The binder, a nanobody, covers a surface of an EAL domain-containing protein from Pseudomonadaceae that consists mainly of strands and an adjoining loop, with charged side chains lying among hydrophobic ones. All structures and binding effects described here are predicted by computation, and none has been measured in the laboratory.

Target sequence: MSQGLAGYRVELRRLNLNEILVAVYHAHQSIKLTQRILTNEQASNPFLLNTVVAAMRVEADAVGLFIEIPIAQDCLTA

Starting nanobody sequence: QVQLQESGGGLVQAGDSLRLSCAASGRTFSIYIMGWFRQAPGKEREFVAASARSTYYADSVKGRFTISRNNAKNTVYLQMNSLKPEDTAVYYCVADSASNTDGIDRAEVIDYWGQGTQVTVSS

The two are predicted to dock like this:
Amino acid sequence: MSQGLAGYRVELRRLNLNEILVAVYHAHQSIKLTQRILTNEQASNPFLLNTVVAAMRVEADAVGLFIEIPIAQDCLTA
Amino acid sequence: QVQLQESGGGLVQAGDSLRLSCAASGRTFSIYIMGWFRQAPGKEREFVAASARSTYYADSVKGRFTISRNNAKNTVYLQMNSLKPEDTAVYYCVADSASNTDGIDRAEVIDYWGQGTQVTVSS
């Protein structure tokens, strides 16, 4: 996980017996860029985990580029 | 940081309409998923609606409530039509700074909450 998200602050929080929140923050600002709720299976299966981490990296990179440019407002909403 | 302030709550009768507004502050408003939760007396907070790339609604409000968003004014709205007594609750504007579809309906992962505005629907 840490290699796929190098350059970000990653926080993990257990939500319940079966779910973990993975939240990705900007390295230097208190801004959450993306997050996922993982099941225990997703967190423990390298293939599933790598897929999720890759998607989170793409999202974090994209949001990080736009946090300083207000004109990108509608482009970032999903 | 995002600060959220709701307005438009009140006392209405069953069948009436009401429009809630939520003003957001913060330079990064456009990157947030915005939405509404509500909490009835003695109950846990429940998801109502969210505006992200698409709009999402709780089953109990589909067809009656409409969420909309004006990014130029940093404001999200909840149009509530055909109100029922069971819609009585404190309504909270919420925001989450992540591009994330997995947790929009989960109160425990939402970053930012308004103070709430009371909506009371009498029979």
């Amino acid at each position: 996980m840490s290699q796929g998200l190098a350059g970000y602050r990653v926080e993990l929080r257990r939500l319940n017996l079966n779910e973990i929140l993975v939240a990705v923050y900007h390295a230097h600002q208190s801004i959450k860029l993306t997050q996922r709720i993982l099941t225990n299976e997703q967190a423990s299966n390298p293939f599933l985990l790598n897929t999720v981490v890759a998607a989170m990296r793409v999202e974090a990179d994209a949001v990080g580029l736009f946090i300083e440019i207000p004109i990108a407002q509608d482009c970032l909403t999903a | 940081q995002v600060q959220l302030q709701e307005s438009g709550g009140g006392l209405v009768q069953a069948g009436d309409s009401l429009r809630l507004s939520c003003a957001a502050s913060g330079r990064t408003f456009s990157i947030y998923i915005m939405g509404w939760f509500r909490q009835a007396p003695g109950k846990e907070r429940e998801f109502v609606a969210a505006s992200a790339r698409s709009t999402y609604y709780a089953d109990s409000v589909k067809g009656r409530f409409t969420i909309s968003r004006n990014n130029a004014k940093n404001t999200v709205y909840l149009q509530m039509n055909s109100l029922k007594p069971e819609d009585t609750a404190v309504y909270y504007c919420v925001a989450d700074s992540a591009s994330n579809t997995d947790g929009i309906d989960r109160a425990e992962v939402i970053d930012y909450w308004g103070q709430g505005t009371q909506v009371t629907v009498s029979s």

Residues are numbered sequentially along each chain, not by an antibody scheme. In the starting design, CDR3 supplies nearly all of the interface, meeting target K32 to I37 as well as target R13, L15, E19 and L21. Mutations are always in the binder. Each mutant is built from and compared with the best design so far, called the reference, which is initially the starting design.

The first mutant combines R27K in CDR1 with S54Y in CDR2, where neither original residue has a stable contact with the target. Its ranking is essentially unchanged, and it is not retained. K27 and Y54 also make no lasting contact, which probably explains why even an added aromatic ring has so little effect.

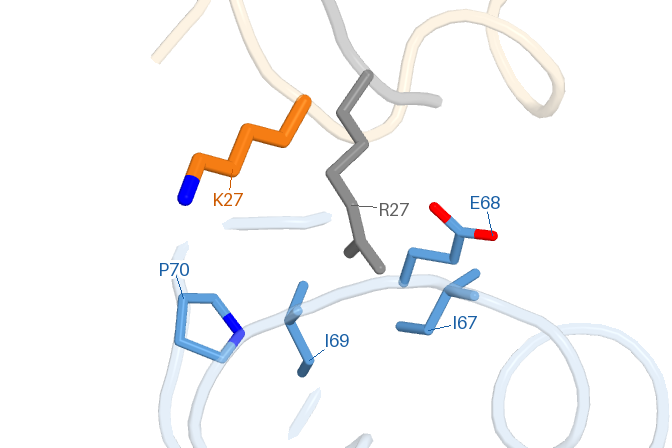
R27K is shown with the old side chain in gray, the new one in orange, and target I67, E68, I69 and P70 in blue. Dashes in these pictures mark polar contacts in a single prediction; a bond that most other predictions lack is treated as absent in the text.

A52G alters a CDR2 residue with no persistent target contact, and the accompanying S99D replaces a CDR3 serine that grazes target L33, T34, E59 and V63. The pair brings neither a predicted gain nor a loss, so the reference stays. The binder shifts on the target, G52 remains out of contact, and D99 only brushes target L33. The added carboxylate appears to find no partner.

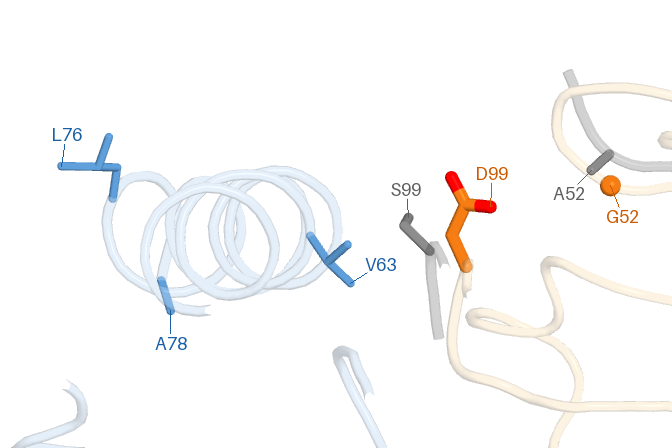
S99D and A52G are shown with target V63, L76 and A78.

N100S and D102E both lie in CDR3, where N100 rests against target Q35 and D102 lightly touches target R36 and I37. This mutant ranks level with the reference and is set aside. The longer E102 packs against target R36 and I37 and hydrogen-bonds to the I37 backbone, while the shorter S100 only skims target Q35 and R36. The two changes may offset each other.

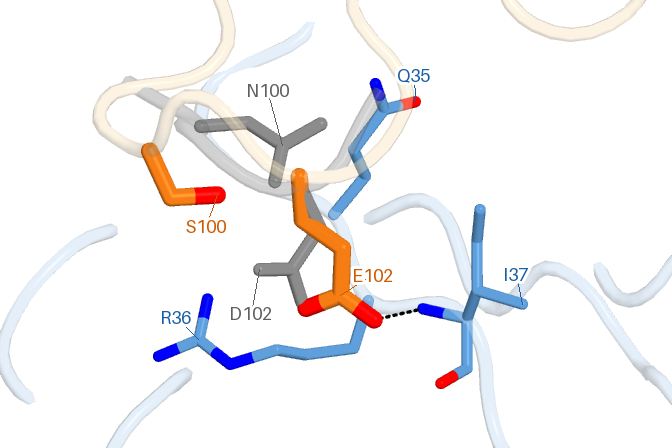
D102E and N100S are shown with target Q35, R36 and I37.

I33V removes a methyl group from a CDR1 residue that has no regular contact with the target. Predicted binding is about the same, and the mutation is not kept. V33 likewise stays off the interface, consistent with a conservative change that the target does not sense.

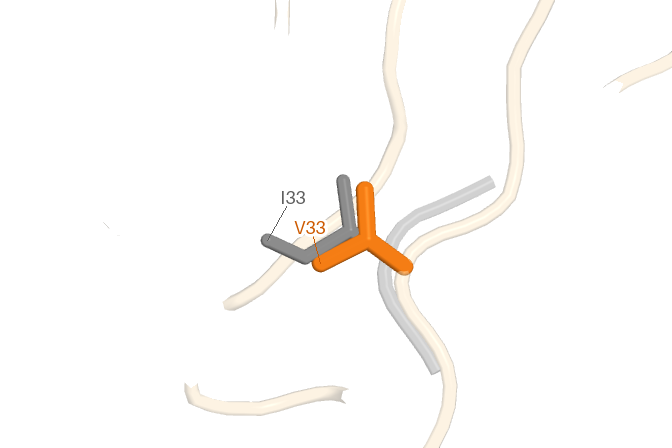
I33V is shown with no target residue near enough to draw.

G103L adds a side chain to a CDR3 glycine that has only a glancing contact with target I37. The mutant is a better predicted binder and becomes the reference. L103 packs against target Q35 and I37, and the binder settles into a shifted position in which its V109 trades target L15 for I37 and its E108 takes up packing on L15. The leucine probably helps by burying hydrophobic surface that glycine cannot cover.

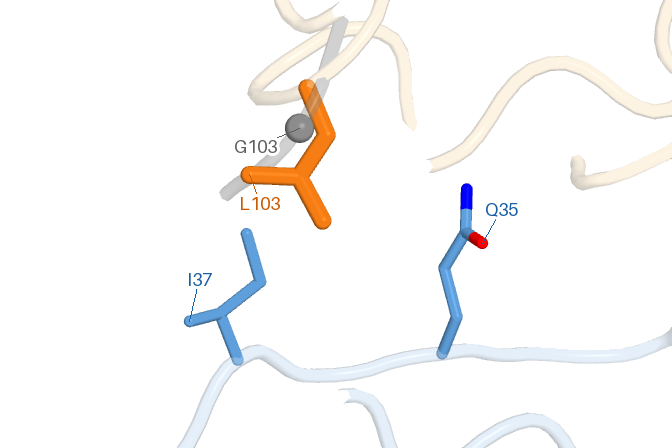
G103L is shown with target Q35 and I37.

E108R and D111N change acidic residues in CDR3. E108 packs on target L15 and hydrogen-bonds through its backbone to target R13, while D111 forms a salt bridge with target K32. The predicted loss is large, and the mutant is rejected. No reliable bound arrangement emerges, so its contacts cannot be described. Placing a positive charge near target R13 and removing a negative one beside target K32 could each be harmful, but their effects are not separated here.

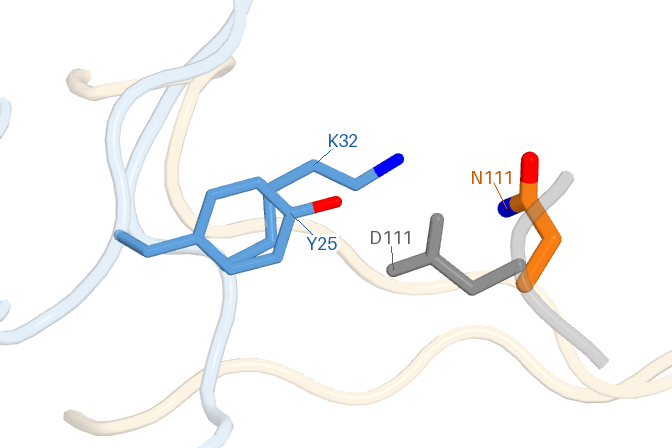
D111N is shown with target Y25 and K32, with the mutant overlaid on the reference's bound position.

S99V replaces the serine that, in the current reference, lightly touches target L33 and V63. It ranks better and is carried forward with G103L. V99 itself only grazes target E59; elsewhere, binder F29 gains packing on target I31 and binder V109 loses contact with target L21. Direct contacts do not readily explain the gain, although a β-branched residue may help to set the shape of CDR3.

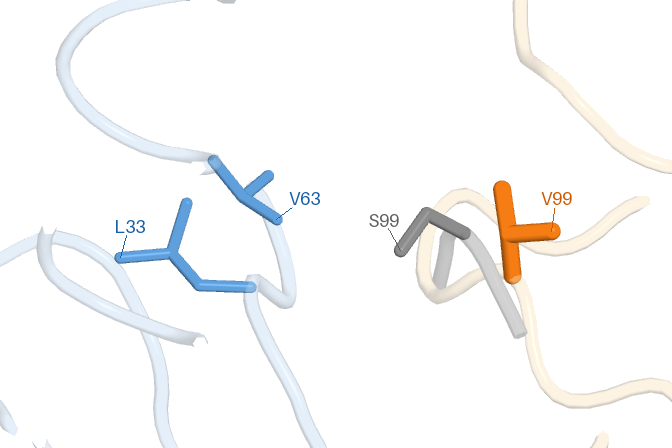
S99V is shown with target L33 and V63.

A52G is next applied alone, removing the methyl group of an alanine that still has no stable target contact. The result is a poorer predicted binder, and A52 stays. G52 makes no contact either, but binder D96 loses a hydrogen bond to target Q35 and binder A98 loses its packing on target T34. Any effect is presumably indirect, perhaps through weaker support for CDR3.

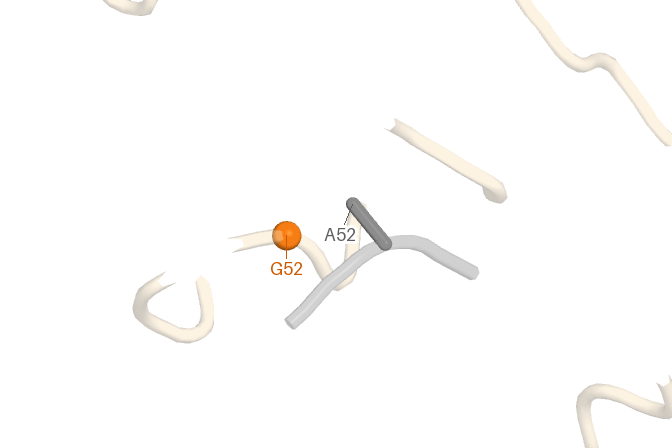
A52G is shown with no target residue within drawing range.

E108D shortens the acidic residue that meets target R13 and L15, and I110Y changes a nearby CDR3 residue with no lasting target contact. Together they give a predicted gain, and both enter the reference. D108 keeps the backbone hydrogen bond and packing of E108, and Y110 stays off the target. However, binder D96 now packs on target K32, and binder A98 packs on target L33 and bonds through its backbone to target Q35. CDR3 appears better seated, though neither mutation can be credited individually.

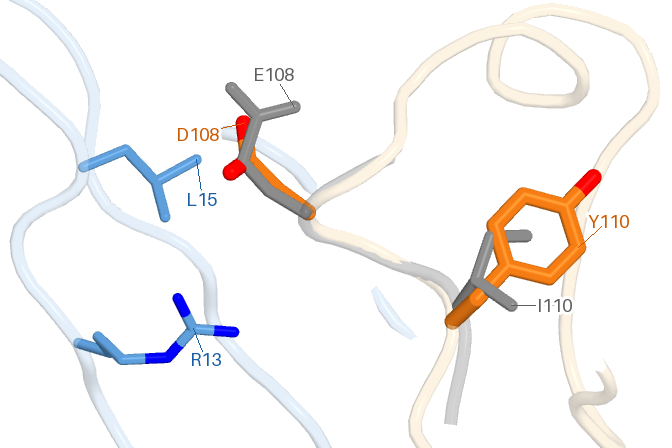
E108D and I110Y are shown with target R13 and L15.

Y112P replaces a tyrosine at the end of CDR3 that just reaches target S30. The mutant ranks worse and is dropped. P112 has no steady contact, and the neighbouring binder D111 loses both its hydrogen bond to target Y25 and its salt bridge with target K32. Proline restricts backbone geometry and may pull this aspartate out of position.

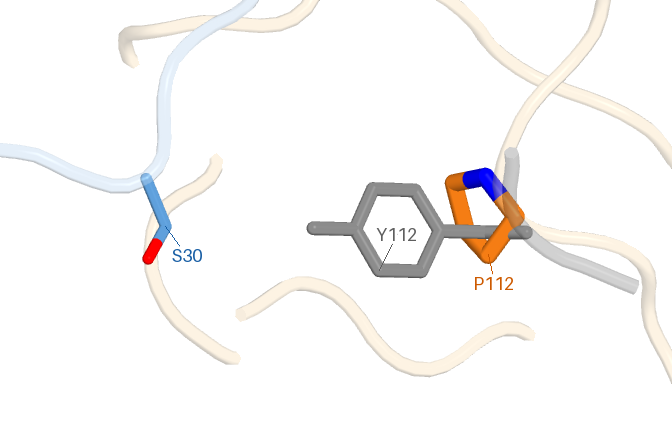
Y112P is shown with target S30.

S97Q enlarges a CDR3 serine that hydrogen-bonds to the backbone of target K32. This is a much poorer predicted binder, so S97 is retained. Q97 preserves the bond, but binder D96 no longer packs on target K32, and binder A98 loses its backbone bond to target Q35. The site probably lacks room for glutamine unless the adjacent residues move.

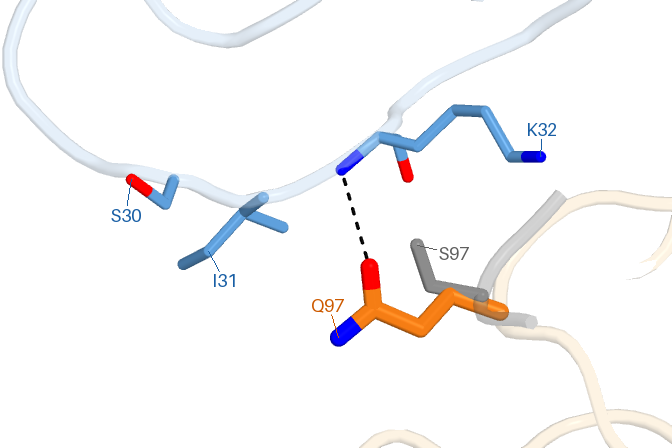
S97Q is shown with target S30, I31 and K32.

I33V, at the non-contacting CDR1 position, is now paired with D111N, which neutralizes the aspartate that bonds to target Y25 and pairs with target K32. A predicted loss follows, and the reference is unchanged. V33 stays out of contact, while N111 hydrogen-bonds to both target residues but cannot form a salt bridge. Because I33V alone had little effect in the starting design, the missing charge is the likelier cause.

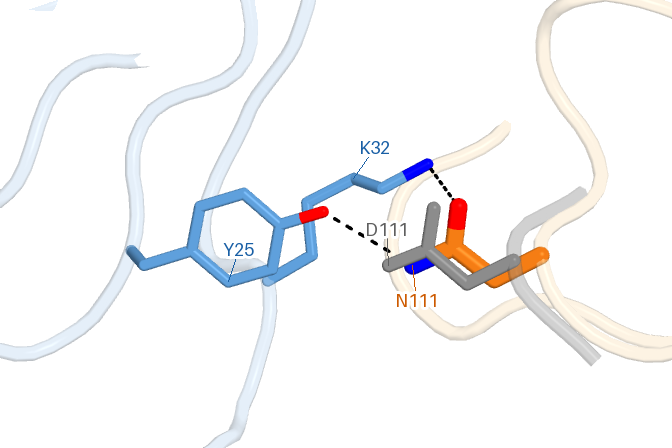
D111N is shown with target Y25 and K32.

D96Q substitutes a longer, neutral side chain for a CDR3 aspartate that packs against target K32, forms a salt bridge with it and hydrogen-bonds to target Q35. It ranks far worse and is discarded. Q96 hydrogen-bonds to both residues, but the binder moves and its A98 loses contact with target L33, T34 and Q35. New contacts from binder V99, N100 and L103, to target V63, E59 and Q35 respectively, do not compensate. The short, charged aspartate appears to anchor this part of the loop.

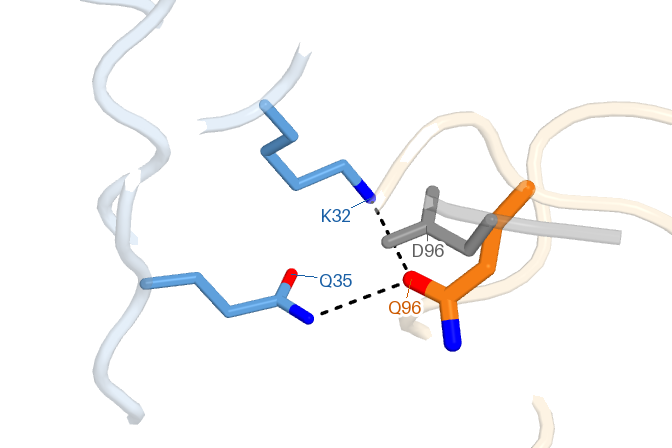
D96Q is shown with target K32 and Q35.

R27A truncates a CDR1 arginine that, in this reference, hydrogen-bonds to target Q29. The ranking hardly moves, and the mutation is not adopted. A27 has no stable contact, suggesting that the lost bond contributes little, as is common for polar contacts at the edge of an interface.

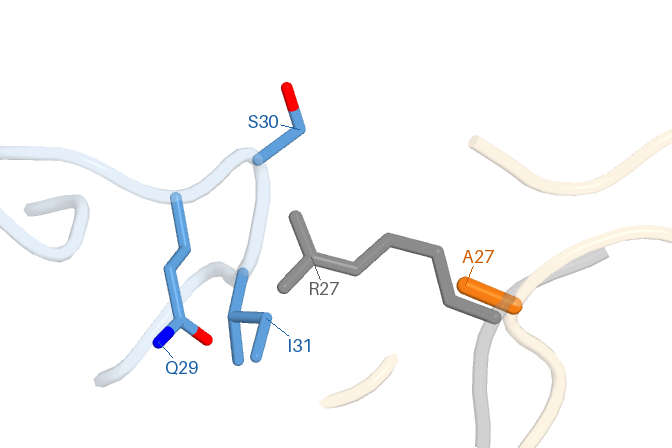
R27A is shown with target Q29, S30 and I31.

R53G removes a CDR2 side chain with no persistent target contact, while D108E restores glutamate beside target R13 and L15. The combination ranks worse and is not kept. G53 remains off the target, E108 makes the same contacts as D108, and binder S30 gains packing on target I31. These contacts do not account for the loss, which could reflect a more flexible CDR2, a preference for aspartate at position 108, or both.

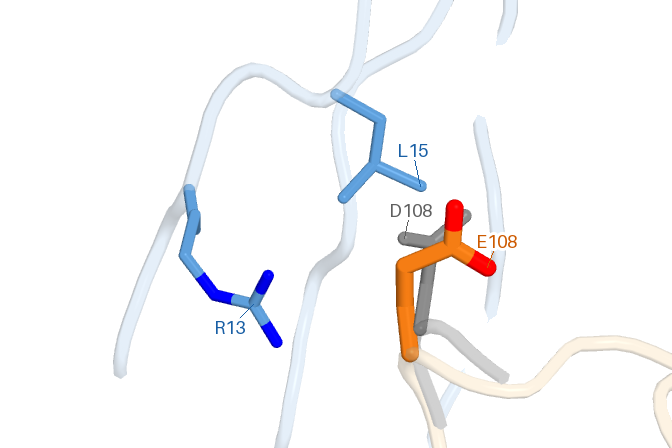
D108E is shown with target R13 and L15.

A52G is applied again, now to the reference containing D108 and Y110, in which A52 still has no regular target contact. This time the prediction is about even, and the reference stands. G52 gains no contact. The earlier loss from this mutation therefore seems to depend on the surrounding sequence, or to reflect variation between predictions.

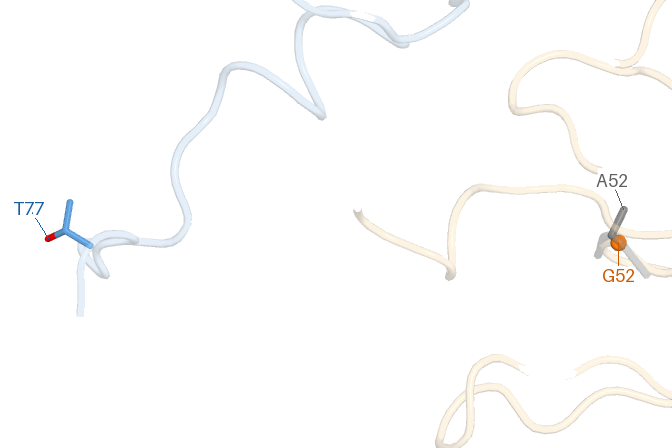
A52G is shown with target T77.

N100S changes an asparagine that now only skims target Q35, R36 and E59, and D108L places a hydrophobic residue at the position meeting target R13 and L15. The mutant shows a large predicted loss and is rejected. S100 grazes only target Q35, L108 keeps the backbone bond and packing, and binder S30 and L103 add contacts with target I31 and Q35. Since N100S was tolerated in an earlier pair, loss of negative charge near target R13 is a plausible cause, though it is not isolated.

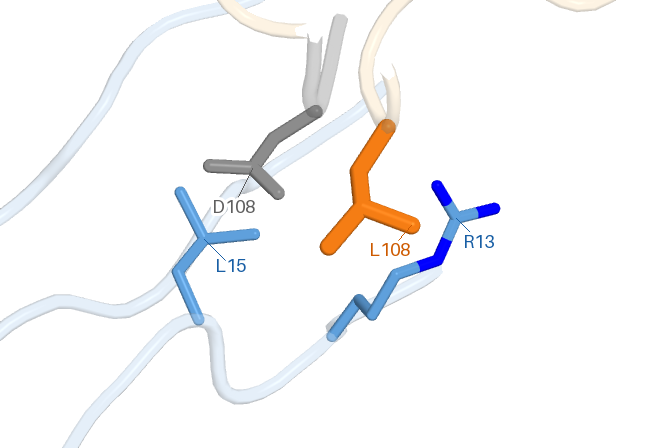
D108L is shown with target R13 and L15.

R106I replaces a CDR3 arginine that forms a salt bridge with target E19 and packs on target I37. It ranks far below the reference, which keeps R106. I106 still packs on target I37, but the salt bridge is gone and the binder shifts, with its S30 meeting target I31. Hydrophobic contact alone appears unable to replace the charge pair.

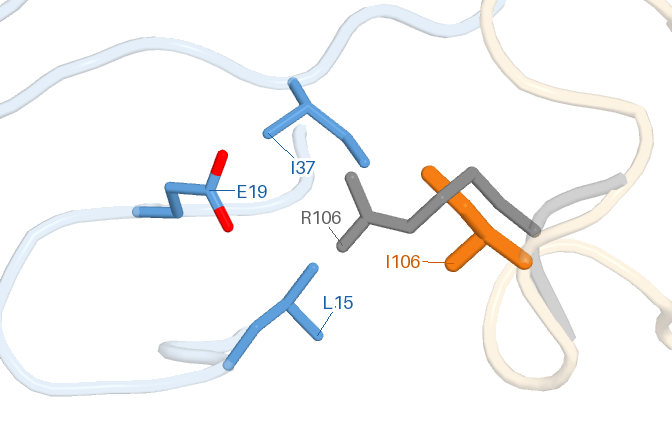
R106I is shown with target L15, E19 and I37.

Y32N changes a CDR1 tyrosine that brushes target S30, and D108N neutralizes the aspartate beside target R13 and L15 with little change in shape. The mutant is a poorer predicted binder and is not carried forward. N32 has no steady contact, while N108 keeps those of D108. The binder shifts, gaining packing on target I31 and Q35, but its D96 loses packing on target K32 and the bond to Q35, and its A98 leaves target L33. The outcome fits a preference for acid at position 108, although removing the tyrosine may also contribute.

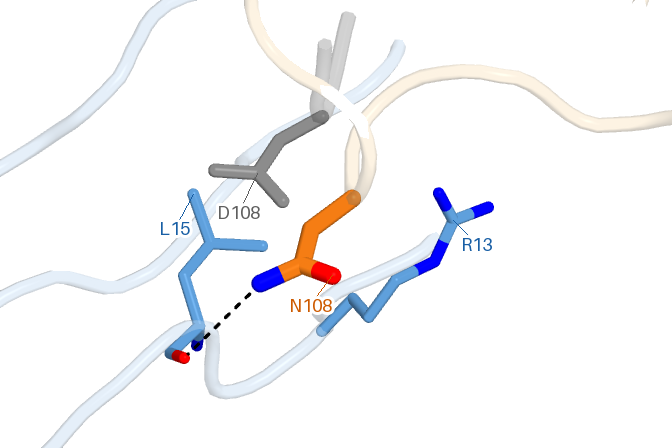
D108N is shown with target R13 and L15.

The best design overall carries S99V, G103L, E108D and I110Y. It is a far better predicted binder than the starting design, and its interface is modelled with moderate confidence.

Final nanobody sequence: QVQLQESGGGLVQAGDSLRLSCAASGRTFSIYIMGWFRQAPGKEREFVAASARSTYYADSVKGRFTISRNNAKNTVYLQMNSLKPEDTAVYYCVADSAVNTDLIDRADVYDYWGQGTQVTVSS

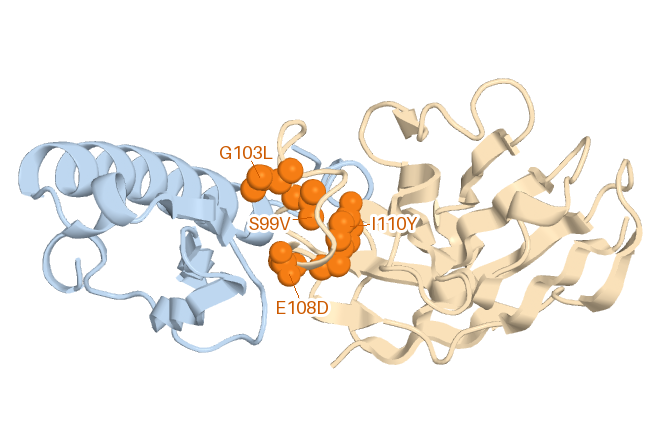
The final complex is shown with the target in pale blue, the binder in pale orange, and side chains that differ from the start as orange spheres.

For this target, the predictions favor a CDR3 that lies closely along target K32 to I37 and complements the surrounding charges. Aspartates at binder positions 96 and 111 pair with target K32, and arginine at 106 pairs with target E19. An acidic residue, aspartate in the best design, is favored at 108 near target R13, although that position is never varied alone. A small serine at 97 bonds to the target backbone, and A98 fits against target K32 to Q35. Leucine at 103 and valine at 109 cover target I37, with V109 also making backbone bonds to target K32 and Q35. Valine at 99 and the tyrosine introduced at 110 alongside D108 accompany predicted gains despite little or no direct contact.

The predictions disfavor neutralizing the charged anchors, even with amides that keep the hydrogen bonds, and they disfavor glutamine at 97 and proline at 112. None of the mutants involving CDR1 or CDR2 gives a predicted gain, and glycine in CDR2 is at best neutral.